How does a small protein hold on to a surface that mixes greasy side chains with charged ones? Our target, a single-stranded DNA-binding protein from Bacteroidales, presents strands where aromatic and aliphatic residues lie among lysines and arginines. Covering the former releases water, while covering the latter is costly unless they find polar partners.

Here is the target: MENWVNKVELRGNVGFDPKLISLEDGGSFIRFSLATNETFKNRKGELHEETVWHNIIAWNGKNIPDFSQIKKGSYLHVTGRIKSVQYQTKSGTERHTYEIIAVSIKLLDRESLE

And here is the 76-residue minibinder we start from, our current lead: STFRVAVFIEDDDEGLKVTMAYKESGDAKVMIVPETTSLSEIRRLAKEEGMKAAKEVFGEDDAEIKVSVAISWRNQ

The two are predicted to dock like this:
Amino acid sequence: MENWVNKVELRGNVGFDPKLISLEDGGSFIRFSLATNETFKNRKGELHEETVWHNIIAWNGKNIPDFSQIKKGSYLHVTGRIKSVQYQTKSGTERHTYEIIAVSIKLLDRESLE
Amino acid sequence: STFRVAVFIEDDDEGLKVTMAYKESGDAKVMIVPETTSLSEIRRLAKEEGMKAAKEVFGEDDAEIKVSVAISWRNQ
Repeated sequence: MENWVNKVELRGNVGFDPKLISLEDGGSFIRFSLATNETFKNRKGELHEETVWHNIIAWNGKNIPDFSQIKKGSYLHVTGRIKSVQYQTKSGTERHTYEIIAVSIKLLDRESLE
Repeated sequence: STFRVAVFIEDDDEGLKVTMAYKESGDAKVMIVPETTSLSEIRRLAKEEGMKAAKEVFGEDDAEIKVSVAISWRNQ
């Protein structure tokens, strides 16, 4: 039991083609980007749109769909946790980013696009 | 004990960006390596980092480290 909470819930679209690792024993890992797109009104009442990109890493598992179903443009619901990552470039510049370690992924079907 | 490391490789303006994800800890690490770094060298680095991470999780120096590198059909 922990005295802390690290939980993320996202719904959005896969940005670029996922990278998949397949293991001989049937296990797999996937990494992809997920875009969440927020709409809000500014002080003038004008609609603005802000896109945020999230890096998602997932292992195959019970709450994770077959990775072959996750493609560029897929509409997903993701829950997981944030992992903050910090590293240095060769020039010595420090970079900071994060990864979302998925606990569940659901492939969402929108109404037919035909 | 087995400790699994998933390795994802991307181009970066300063070389190759290597992301290592650890199954057993749910942790991750990122490093930049020279663009000329071979796949076998990246695997060796990932195993070394995995051993450090496994010691933190299991408290032992002899965990079996399994490294798997991303194969997106066309990148490897």

Every structure and outcome that follows is a model's prediction, untested by experiment. Each mutant is built on the current lead and compared with it.

We begin with K29R, in the binder's third strand, where the lysine only grazes the target's V85. Predicted binding is unchanged. The arginine finds no lasting contact, so this position seems to contribute little.

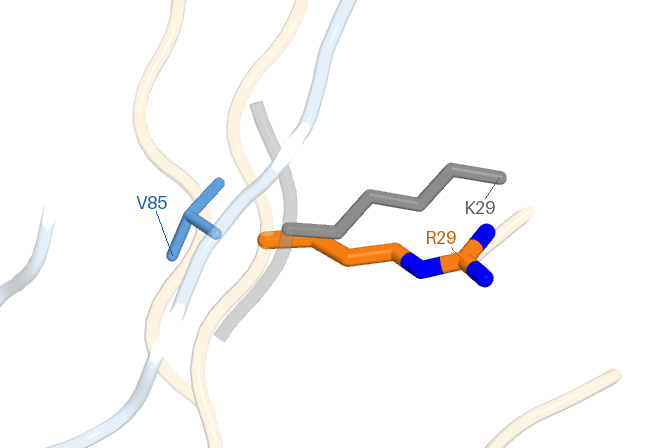
The K29R swap near target V85, with the old side chain gray, the new one orange and target residues blue. In every panel, a dashed line is a polar contact in that particular model; the text goes by what most predictions agree on, which may be fewer bonds.

Next come D27E and P34D together. The binder's D27 lies against the target's K83 in a salt bridge, and its loop residue P34 brushes target K90. The predicted effect is neutral. E27 keeps the bridge and D34 forms one with K90, but exposed ion pairs compete with water, which may be why nothing is gained.

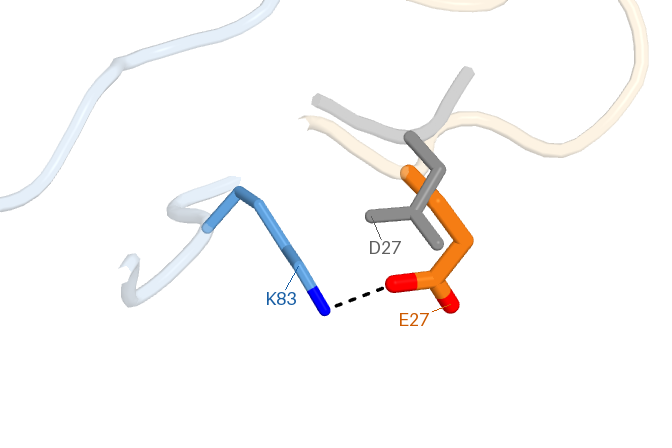
D27E beside target K83.

Now take D13T with K29Q. The binder's D13, in a loop, and K29 have only glancing contact with the target's R95 and V85, respectively. Predicted affinity holds steady. T13 hydrogen-bonds to R95, while Q29 makes no stable contact, again suggesting that position 29 is peripheral.

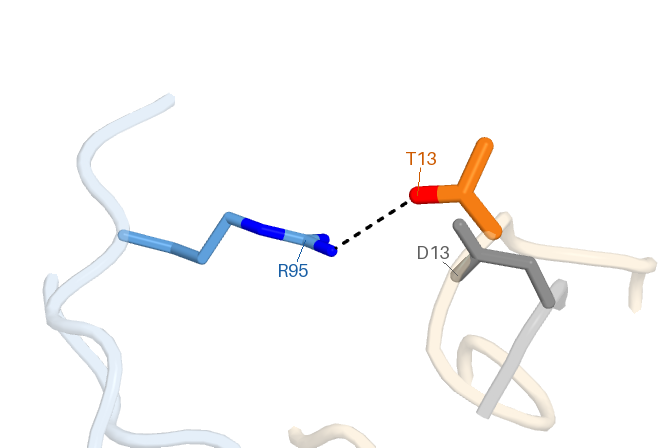
D13T beside target R95.

I32E changes a third-strand isoleucine that rests on the target's Y87. The modelled interface is about as good as before. The glutamate still lies on Y87, reaches target T89 and hydrogen-bonds to the backbone of K90, perhaps making up in polar contact what it gives away in hydrophobicity.

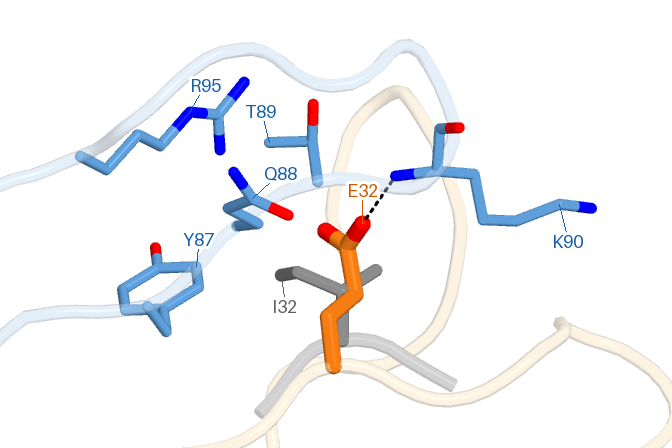
I32E among target Y87, T89 and K90.

In the binder's first strand, F8E replaces a ring that leans on the target's K19 and R31. Predicted binding stays level. E8 touches both, along with target F29, and forms a salt bridge with R31. The binder's E10 loses its own bridge to that arginine, so we may simply be trading partners.

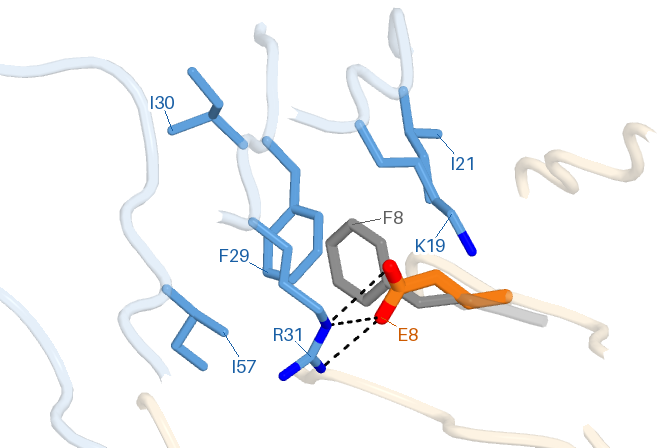
F8E with target K19, F29 and R31.

The next mutant pairs E14D with A21V. The binder's loop residue E14 hydrogen-bonds to the target's T89, S91 and the backbone of K90, while A21, in its second strand, touches target I57. We see no real change in predicted affinity. V21 stays on I57. The shorter D14 gives up the hydrogen bonds but lies against T89 and K90 and pairs with target R95, which plausibly compensates.

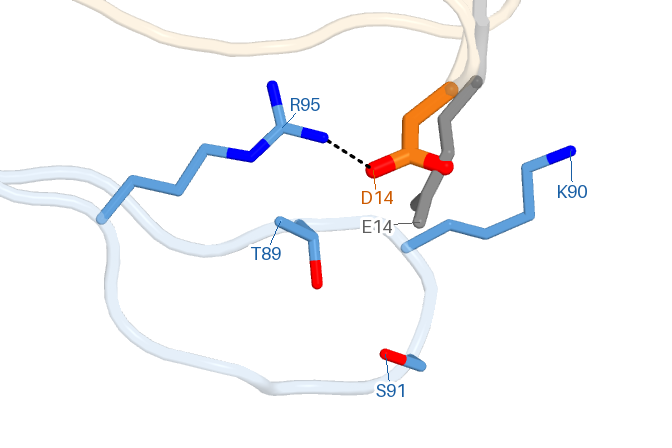
E14D among target T89, K90, S91 and R95.

Consider D27M with I32K, altering the binder's salt bridge to target K83 and its contact with target Y87. Predicted binding is reduced, and the model cannot place the binder with confidence. Losing an acid and adding a base may both be unwelcome near the target's lysines, but we cannot separate the two swaps.

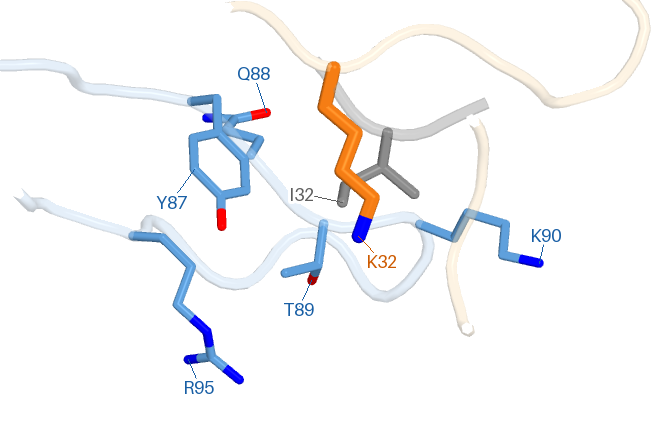
I32K with target Y87, K90 and R95.

E14R returns to the glutamate that hydrogen-bonds to the target's T89, K90 and S91. Here the predicted effect is negative, and no reliable bound arrangement emerges. Since either acid is accommodated, the likely trouble is a long, positive side chain close to target K90 and R95.

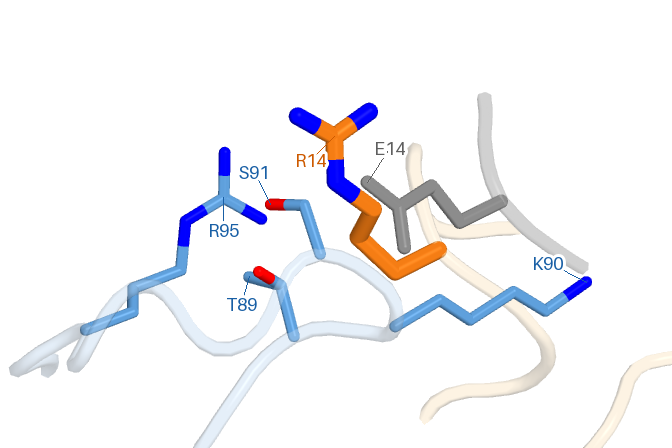
E14R near target T89, K90, S91 and R95.

V7F and A70S lie in the binder's first and fourth strands. V7 scarcely reaches the target's I21, and A70 sits against it. Predicted binding is essentially unchanged. S70 touches target I21 and L23, but F7 has no persistent contact, so its extra bulk apparently goes unused.

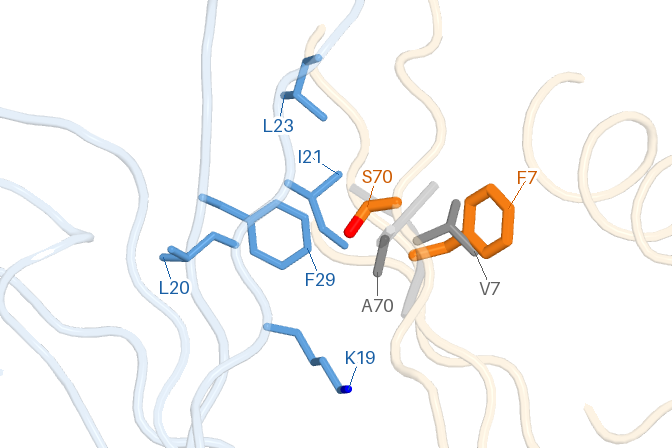
A70S and V7F near target I21 and L23.

Now we combine L16Y and A28I. The binder's L16, in the second strand, has no stable target contact, and A28, in the third, just skims the target's K83 and V85. Predicted affinity increases sharply, and this mutant becomes the current lead, with both swaps carried forward.

Y16 still stays clear of the target, whereas I28 nestles among target I57, K83, V85, E99 and I101. A branched hydrocarbon suits that patch, since even lysine and glutamate have nonpolar stems. Filling it is a plausible explanation, although neither swap is tried alone and Y16 could act through the binder's fold.

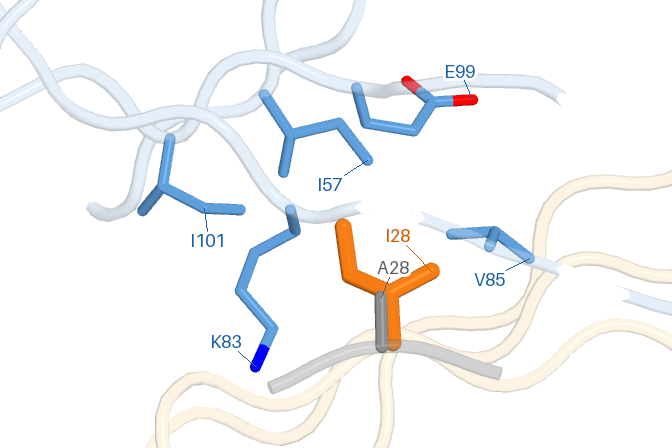
A28I among target I57, K83, V85, E99 and I101.

On this new background, V18I enlarges a second-strand residue that makes no regular contact with the target. The predicted effect is negligible. The isoleucine also stays out of the interface.

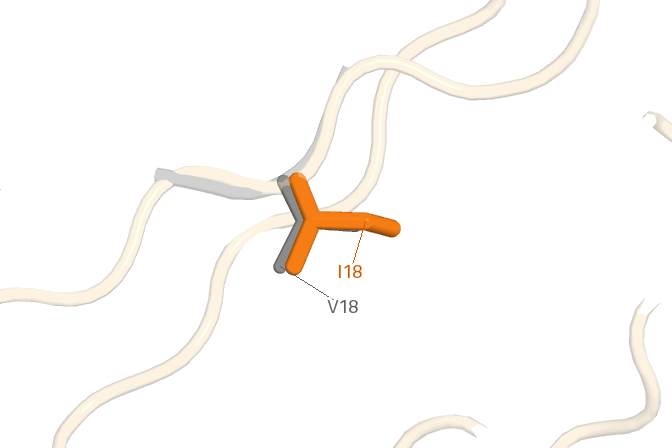
V18I, with no target residue close enough to draw.

R4F alters a first-strand arginine lying against the target's L23, D25 and W59. Predicted affinity remains about the same. The ring touches target L23, E24 and D25 but leaves W59, while the binder's K23 picks up a salt bridge with D25. These shifts may roughly cancel.

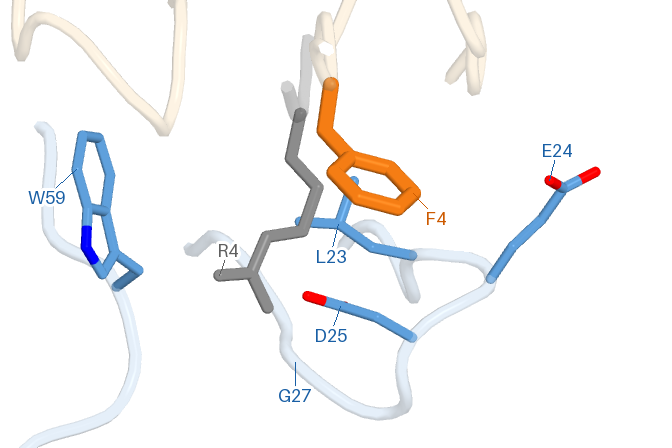
R4F with target L23, E24, D25 and W59.

D12E lengthens a binder loop residue that forms a salt bridge with the target's R95. Again predicted binding is unchanged. The bridge survives, suggesting that this loop can present either acid.

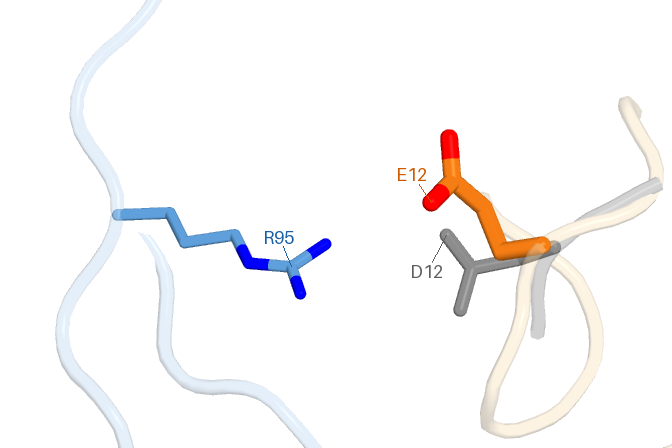
D12E beside target R95.

With V30W we change a third-strand valine seated on the target's V85 and Y87. The modelled interface deteriorates badly. Tryptophan keeps V85 but loses Y87, and the binder's I28 also loses touch with V85. The large ring probably cannot fit where valine does, and unsettles the neighbouring packing.

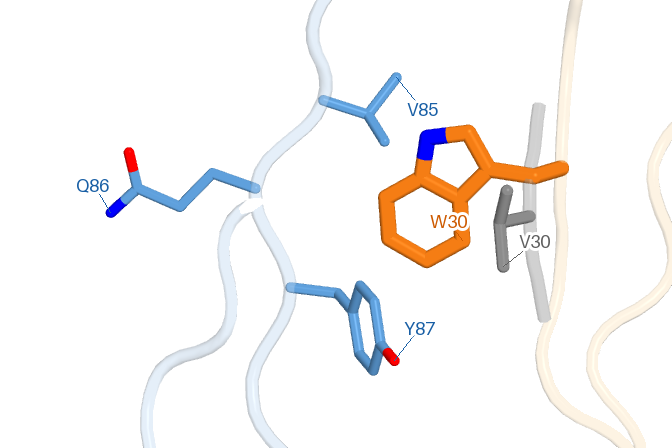
V30W with target V85, Q86 and Y87.

R4F now appears alongside S68V. The binder's R4 contacts the target's L23, D25 and W59, and S68, in its fourth strand, lightly touches L23 and D25. Predicted affinity decreases. V68 meets target I21, L23 and F29, but F4 retains only L23, and the binder's F8, A21 and A70 lose their respective contacts with I21, F29 and L23. Since R4F alone is neutral, suspicion falls on S68V or the combination, perhaps through crowding.

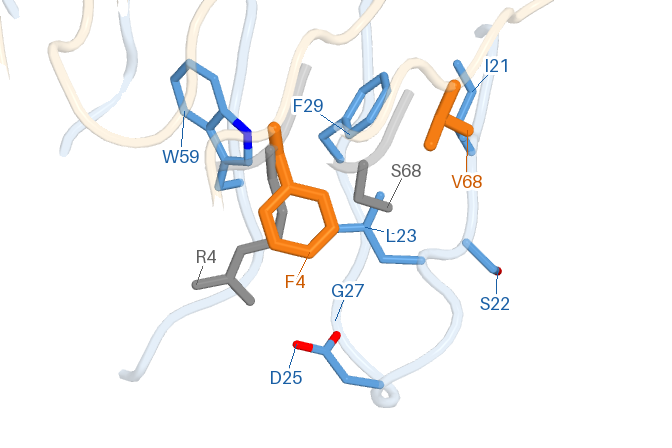
R4F and S68V near target I21, L23, D25, F29 and W59.

We revisit F8E in the current lead, where the phenylalanine touches the target's K19, I21, F29 and R31. Predicted binding is greatly improved, and this mutant takes over as the current lead.

E8 lies against F29 and R31 and forms a salt bridge with the arginine. The binder's R74 also comes to rest on R31, while its E10 again loses its bridge. An acid suits this basic spot, yet the same swap is neutral in the starting design. Its benefit seems to depend on L16Y, A28I or both, and the contacts do not fully explain why.

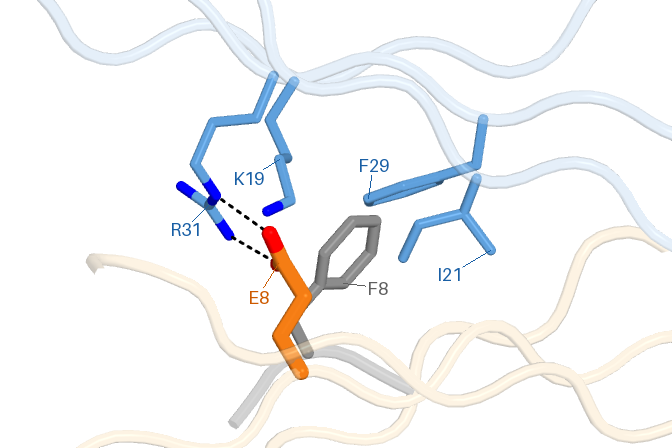
F8E with target K19, I21, F29 and R31.

We also revisit V18I, with the valine still away from the target. This time predicted binding is reduced, so V18 stays. I18 makes no lasting contact itself, but the binder's E8 slips off target F29 and its R74 off target R31, while its K17 approaches the like charge of R31. The extra bulk may shift the strands in a way that matters only once E8 is present.

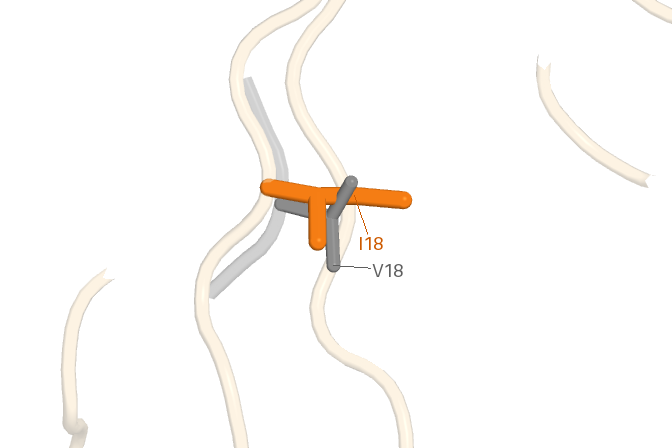
V18I, without any target residue near enough to show.

The best design overall therefore carries L16Y, A28I and F8E. Its modelled interface is confident, and its predicted binding is far better than that of the starting design.

Its sequence is: STFRVAVEIEDDDEGYKVTMAYKESGDIKVMIVPETTSLSEIRRLAKEEGMKAAKEVFGEDDAEIKVSVAISWRNQ

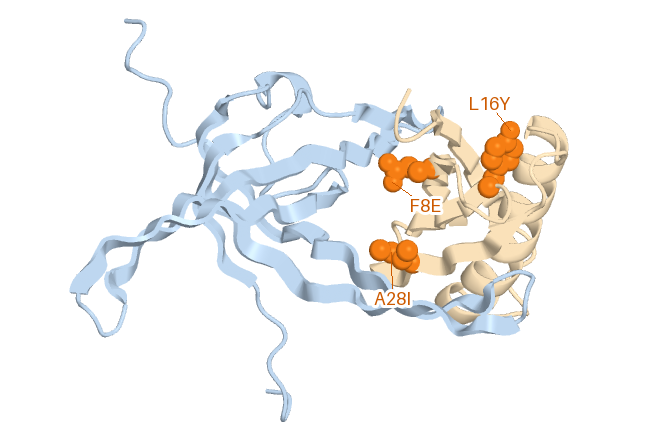
The whole final complex, with the target pale blue, the binder pale orange and side chains that differ from the start as orange spheres.

So what does this target want? The predictions favor closely fitting nonpolar side chains along the binder's third strand: isoleucine at 28, arriving together with Y16, against target V85 and I101, and a compact valine at 30 against V85 and Y87. Position 32 also covers Y87 and accepts isoleucine or glutamate. Around this packing they favor acids facing the target's bases: E8 at R31 once Y16 and I28 are in place, either acid at 12 for R95 and at 27 for K83, and an acid at 14 by the T89 to S91 stretch. The binder's R4, A6 and K23 cover target W59, though phenylalanine alone is tolerated at 4.

The predictions argue against tryptophan at 30, arginine at 14, D27M with I32K, R4F with S68V, and isoleucine at 18 in the best design. Extra polar contacts at the edges bring no clear predicted gain, and a swap that is neutral on one background can help or hurt on another.